Interviewer: The target is the cysteine-rich CWC protein from Actinomycetota.

Target sequence: MTELVESTAPQRWCDRCGEPAEAGAHEACAAARALEPPRYCAHCRRRMKVQVVPTGWSAVCVEHGEIRG

Starting minibinder: SIKRYYKLKVKYVDEDIPFYLYLIATQRTGKSIIRKMKNGEPVMTNGFLFKIKVLEVVEISEDEYNKALASFLSGDEDDDTPYYIFHVNN

Computed backbone of the complex, before any changes:
């Protein structure tokens, strides 16, 4: 019997406002994220380092890696 | 085209925590972006909106920009480490 492991690190923080992910619905944050890169790492709440180029953006958490848009 | 380099002390309009944004653009484009940020107007680039207010503007040398880029890439988190690099294409 094969056991499936969901190995995604928990997203503990809203990546837009930096509040706990489970504190409220974050509907306005989700809408804003459609138009902006993340401000905070969802895993550790560190400020993301963001590079904006003509083709998009890249956002880096020094501990948890890069996200691109 | 001749690129200019700017060190901006900024904040998101809905937050109170300042940070550094380094802007590389032609003089015309850079002035337009900075003017919008002074007025709290959204800045559109590549279909994304940035709602950032500028608090201080300093034009810097390419050498100072290169040092800031190295600090950005190293991952150090002091007060002067840039959190944003904007490469604007014209």
């Amino acid at each position: 019997m094969t056991e499936l492991v969901e190995s995604t690190a928990p997203q503990r923080w809203c990546d837009r406002c930096g509040e706990p992910a489970e504190a409220g619905a974050h509907e306005a944050c989700a809408a804003a994220r459609a138009l902006e890169p993340p401000r905070y790492c969802a895993h550790c709440r560190r400020r993301m380092k963001v590079q904006v180029v003509p083709t998009g953006w890249s956002a880096v958490c020094v501990e948890h890696g890069e996200i691109r848009g | 085209s001749i690129k200019r380099y700017y060190k901006l002390k900024v904040k998101y309009v809905d937050e109170d925590i300042p940070f550094y944004l380094y802007l590389i653009a032609t003089q015309r484009t850079g002035k337009s972006i900075i003017r919008k940020m002074k007025n709290g107007e959204p800045v559109m680039t590549n279909g994304f909106l940035f709602k950032i207010k500028v608090l201080e503007v300093v034009e810097i040398s390419e050498d100072e920009y290169n040092k800031a880029l190295a600090s950005f890439l190293s991952g150090d988190e002091d007060d002067d480490t840039p959190y944003y690099i904007f490469h604007v294409n014209n």

All structures and binding effects here are model predictions, and experiments might show something different.

What happens in the first round, with binder mutations F48G+Y84W?

Designer: Both sit in strands, F48 against target L35 and W57, and Y84 against target V50. The pair is predicted to weaken binding greatly. W84 still meets target V50, but G48 makes no lasting contact, and neighbouring L49 loses its backbone hydrogen bond to target L35. Stripping the hydrophobic side chain from position 48 is a likely cause, though W84 may contribute.

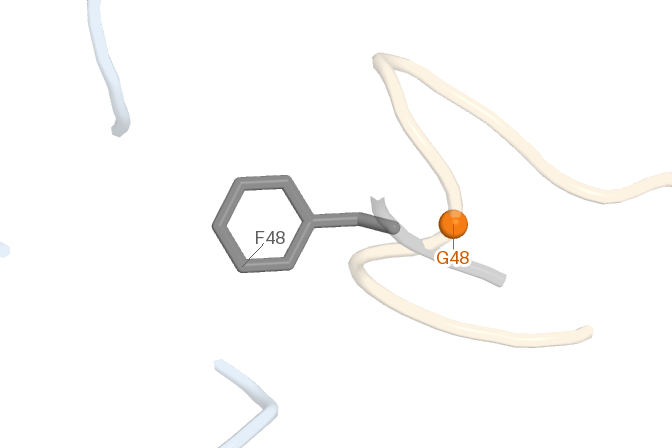
F48G, with the old binder overlaid on the new pose, the old side chain gray and the new residue orange; target residues, blue elsewhere, are too distant to appear. Dashes in these pictures mark polar contacts in a single prediction; a bond that most other predictions lack is treated as absent in the text.

Interviewer: What about F48R alone?

Designer: This replaces the same ring beside target L35 and W57, and is also a large predicted loss. Arginine only grazes those residues, and binder L49 again loses its backbone bond. A charged group probably suits this hydrophobic patch poorly.

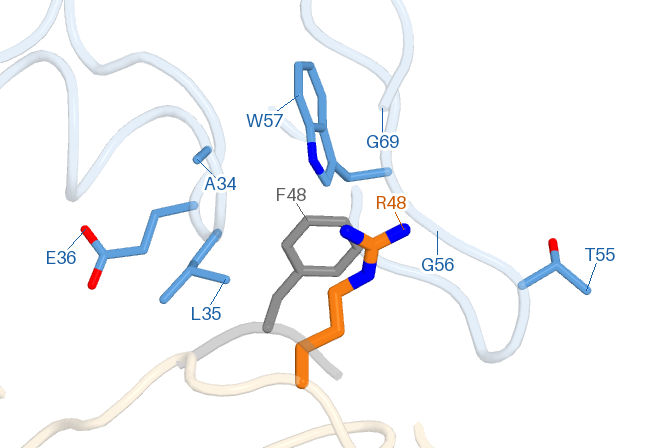
F48R near target L35, T55, G56 and W57.

Interviewer: And L49K+F50Q, along the same strand?

Designer: L49 rests on target L35 as well as bonding to its backbone, while F50 covers target P37 and V52. The change is predicted to be strongly deleterious. The binder can no longer be placed reliably, so its new contacts are unknown. Losing hydrophobic cover is a plausible reason, but neither mutation is isolated.

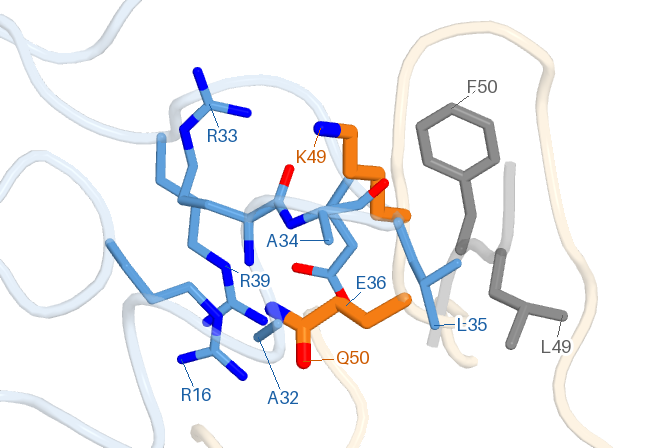
L49K+F50Q overlaid on the earlier pose, with target residues including L35, E36 and R39.

Interviewer: How does D76N fare?

Designer: D76, in a loop, hydrogen-bonds through its backbone to target K49. The mutation is predicted to be neutral, leaving the starting design as the baseline. N76 keeps the bond, which presumably needs no side-chain charge.

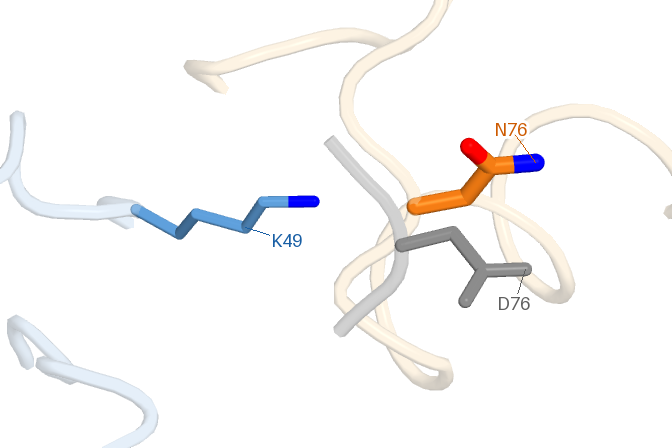
D76N beside target K49.

Interviewer: What does F48M do?

Designer: It again replaces the ring on target L35 and W57. It is predicted to improve binding and becomes the baseline. Methionine keeps both contacts and adds target E36 and P37. Unlike glycine or arginine, it offers a wholly nonpolar chain, which may follow this surface better than a rigid ring.

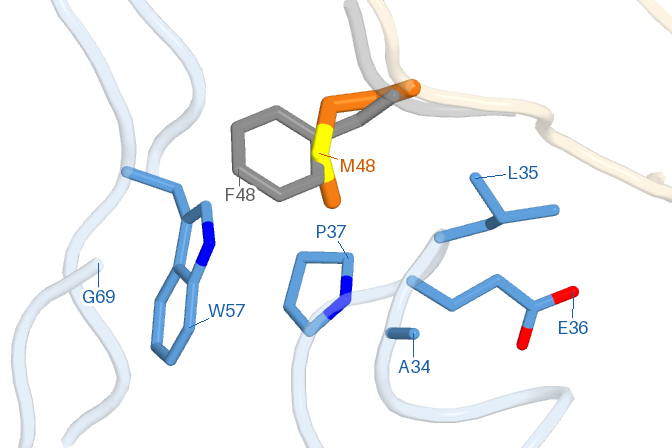
F48M among target L35, E36, P37 and W57.

Interviewer: What about E15Y?

Designer: From its loop, E15 forms salt bridges with target R39 and R47, and both hydrogen-bonds to and leans on target Y40. Tyrosine is predicted to impair binding severely. No dependable pose emerges, but these arginines probably need a negative partner.

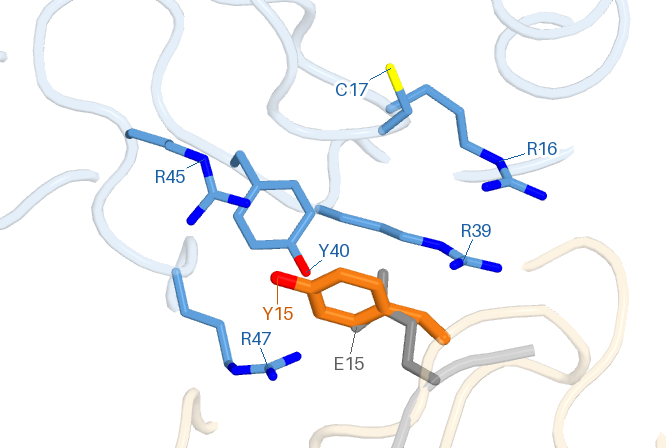
E15Y overlaid on the earlier pose, with target R16, R39, Y40 and R47.

Interviewer: And F72A+I85M?

Designer: F72 reaches from a helix onto target K49, V50 and Q51. I85 pairs its backbone with target V50 and V52 and touches Q51. This variant is expected to be a weaker binder. M85 preserves those interactions, whereas A72 has no stable contact. That suggests the missing ring matters, without clearing M85.

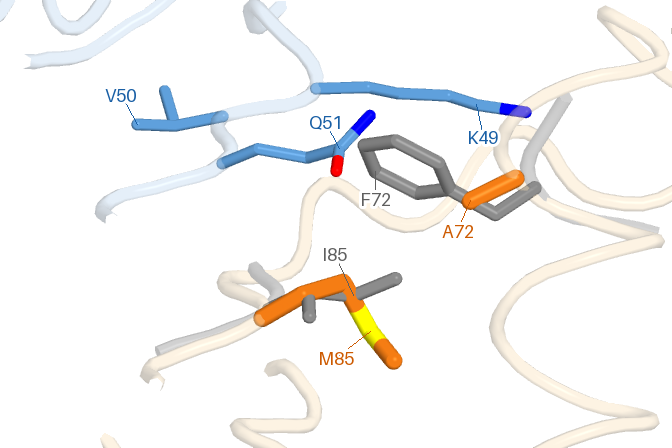
F72A+I85M beside target K49, V50 and Q51.

Interviewer: What comes of G75D?

Designer: This loop glycine only brushes target K49 and V62. Predicted binding is essentially unchanged, so the baseline stays. D75 still skims target V62, and binder E77 gains a salt bridge to target K49, with no evident net benefit.

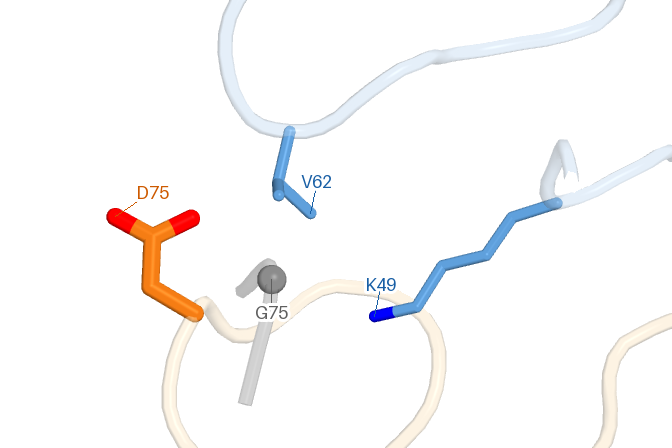
G75D near target K49 and V62.

Interviewer: How about T81D+P82D?

Designer: Both loop residues lie just within reach of target K49. Together the mutations are predicted to weaken binding. D82 meets target R47 and D81 holds no contact, while binder F72 loses its hydrogen bond to target K49 and binder Y83 its packing there. The aspartates may reshape the loop and disturb its neighbours.

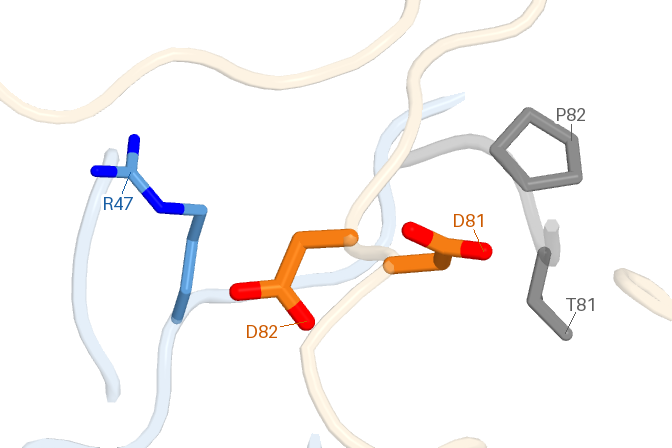
T81D+P82D near target R47, with the old binder overlaid on the new pose.

Interviewer: What happens with I17E+T45V?

Designer: I17, in a loop, grazes target R47, and T45, in a strand, has no persistent contact. The pair is a predicted gain and joins F48M in the baseline. E17 still only grazes target R47, and V45 lightly touches target V52. Charge attraction or added hydrophobic surface could help, but such faint contacts do not settle the reason or which mutation matters.

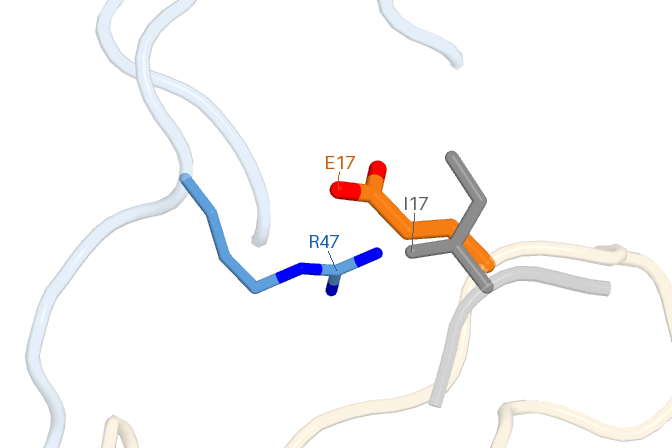
I17E beside target R47.

Interviewer: And L73E?

Designer: L73 is a helix residue with no regular target contact. The mutation is predicted to be neutral and is not kept. E73 also stays clear, and binder F72 slips off target Q51 at no apparent cost.

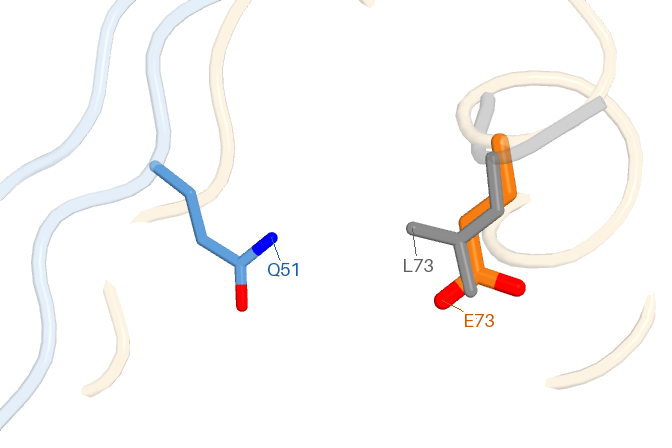
L73E with target Q51.

Interviewer: What does N46F do?

Designer: In the baseline, this loop asparagine sits against target V52 and hydrogen-bonds to the backbone of target V53. Phenylalanine is predicted to be deleterious. It lies on target V53 and P54 but cannot make that bond, and binder M48 comes away from target L35 and E36. The ring may cost both a polar anchor and nearby packing.

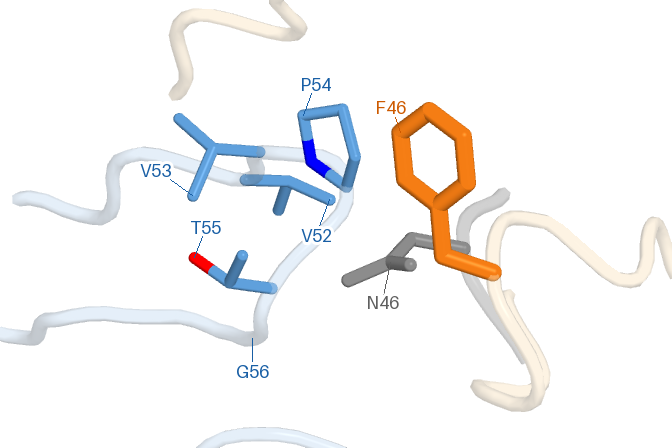
N46F beside target V52, V53 and P54.

Interviewer: How does F86Y fare?

Designer: F86 presses against target V52 from the strand that pairs with the target. Adding a hydroxyl brings a large predicted loss. Y86 hardly reaches that valine, and binder Y83 loses its backbone bond to target V50 and its packing against target R47 and K49. The polar group may fit badly here and shift the strand.

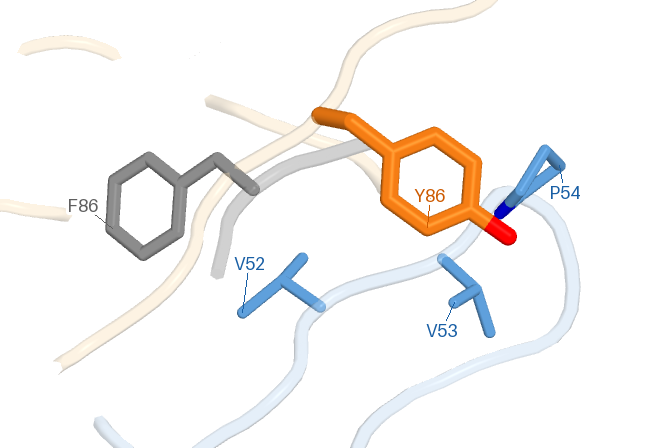
F86Y near target V52, V53 and P54.

Interviewer: What about N46S+I85Y?

Designer: N46 holds target V52 and V53, while I85 makes backbone bonds to target V50 and V52. The result is expected to be a much weaker binder. Y85 keeps its bonds, but S46 only skims target V52, and binder M48 again leaves target L35 and E36. The resemblance to N46F suggests that asparagine helps position this region, although Y85 could share the blame.

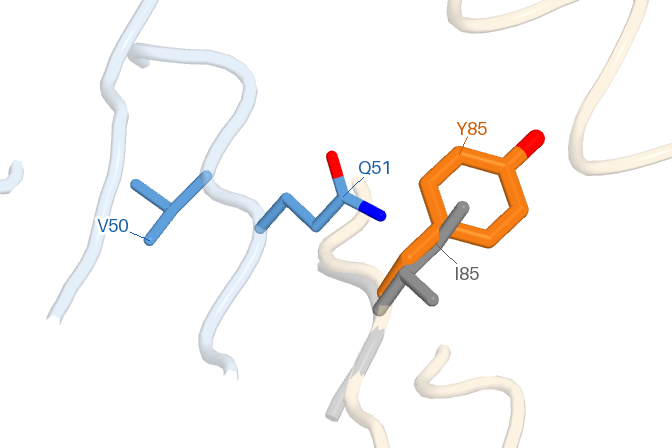
I85Y beside target V50 and Q51.

Interviewer: And S32L?

Designer: S32 sits in the first helix and does not engage the target. Predicted binding stays about level, and serine remains in the baseline. Leucine finds no partner either, which probably explains the indifference.

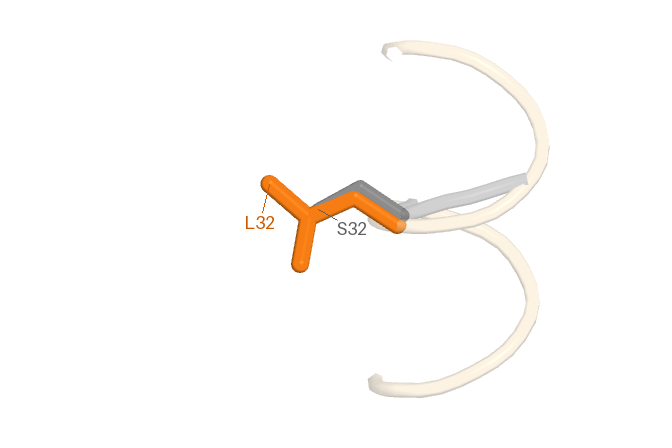
S32L, with no target residue near enough to show.

Interviewer: What comes of Y83V?

Designer: Y83, just before the pairing strand, lies against target R47 and K49 and bonds backbone to backbone with target V50. Valine is predicted to be neutral and is not adopted. It gives up target K49 but keeps the other interactions, so the ring appears dispensable.

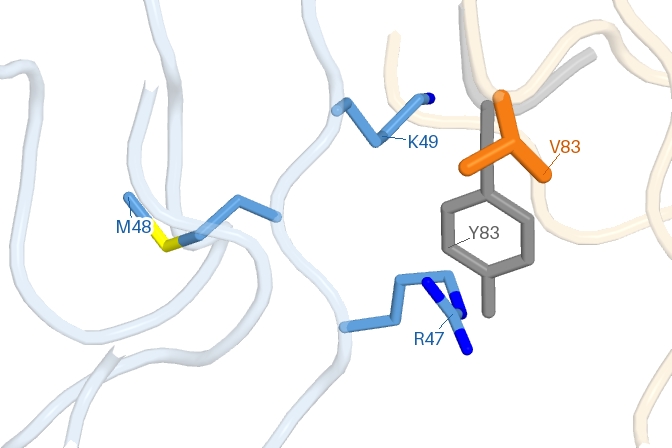
Y83V beside target R47, M48 and K49.

Interviewer: How about D16N+E77D?

Designer: Both are in loops, where D16 has no stable contact and E77 just brushes target V62. No real change in binding is predicted, so the baseline stands. Neither replacement holds on to the target, consistent with peripheral positions.

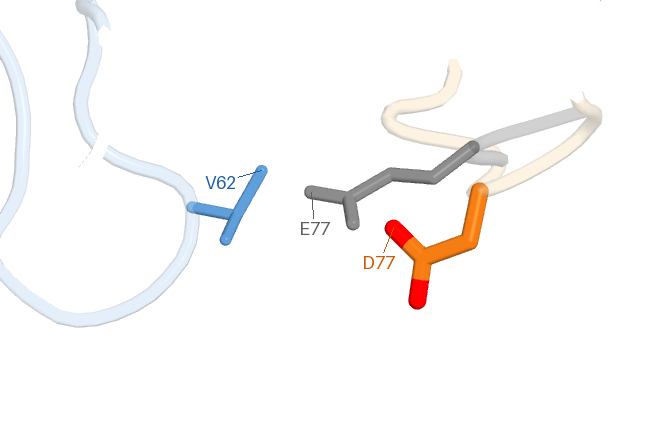
E77D near target V62.

Interviewer: Which design comes out best overall?

Designer: The one carrying I17E+T45V+F48M, which is expected to be a much stronger binder than the start.

Final sequence: SIKRYYKLKVKYVDEDEPFYLYLIATQRTGKSIIRKMKNGEPVMVNGMLFKIKVLEVVEISEDEYNKALASFLSGDEDDDTPYYIFHVNN

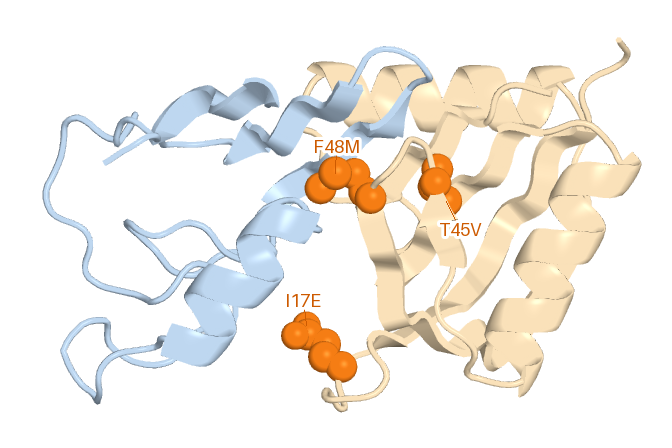
The final complex, with the target pale blue, the binder pale orange and the side chains of I17E, T45V and F48M as orange spheres.

Interviewer: So what does this target want from a binder?

Designer: The predictions favor backbone pairing of binder positions 83, 85 and 87 with target V50 and V52, flanked by hydrophobic side chains. That means F86 on target V52, L49 on target L35, F50 on target P37 and V52, and probably F72 over target K49 and Q51. At binder position 48, flexible methionine does best of the residues tried, while position 83 accepts tyrosine or valine.

They also favor acidic side chains facing the target's arginines, notably E15 at target R39 and R47. Binder D14 bridges target R16 and R39, though no round tests it. Asparagine is preferred at binder position 46, where it bonds to the target backbone, and E17 and V45 are favored as a pair.

The predictions argue against arginine at binder position 48, tyrosine at 15 or 86, and phenylalanine at 46. Judging from paired mutations, they also discourage glycine at 48, polar residues at 49 and 50, and aspartates at 81 and 82, so negative charge seems useful only where it meets a basic partner without disturbing the packing around it.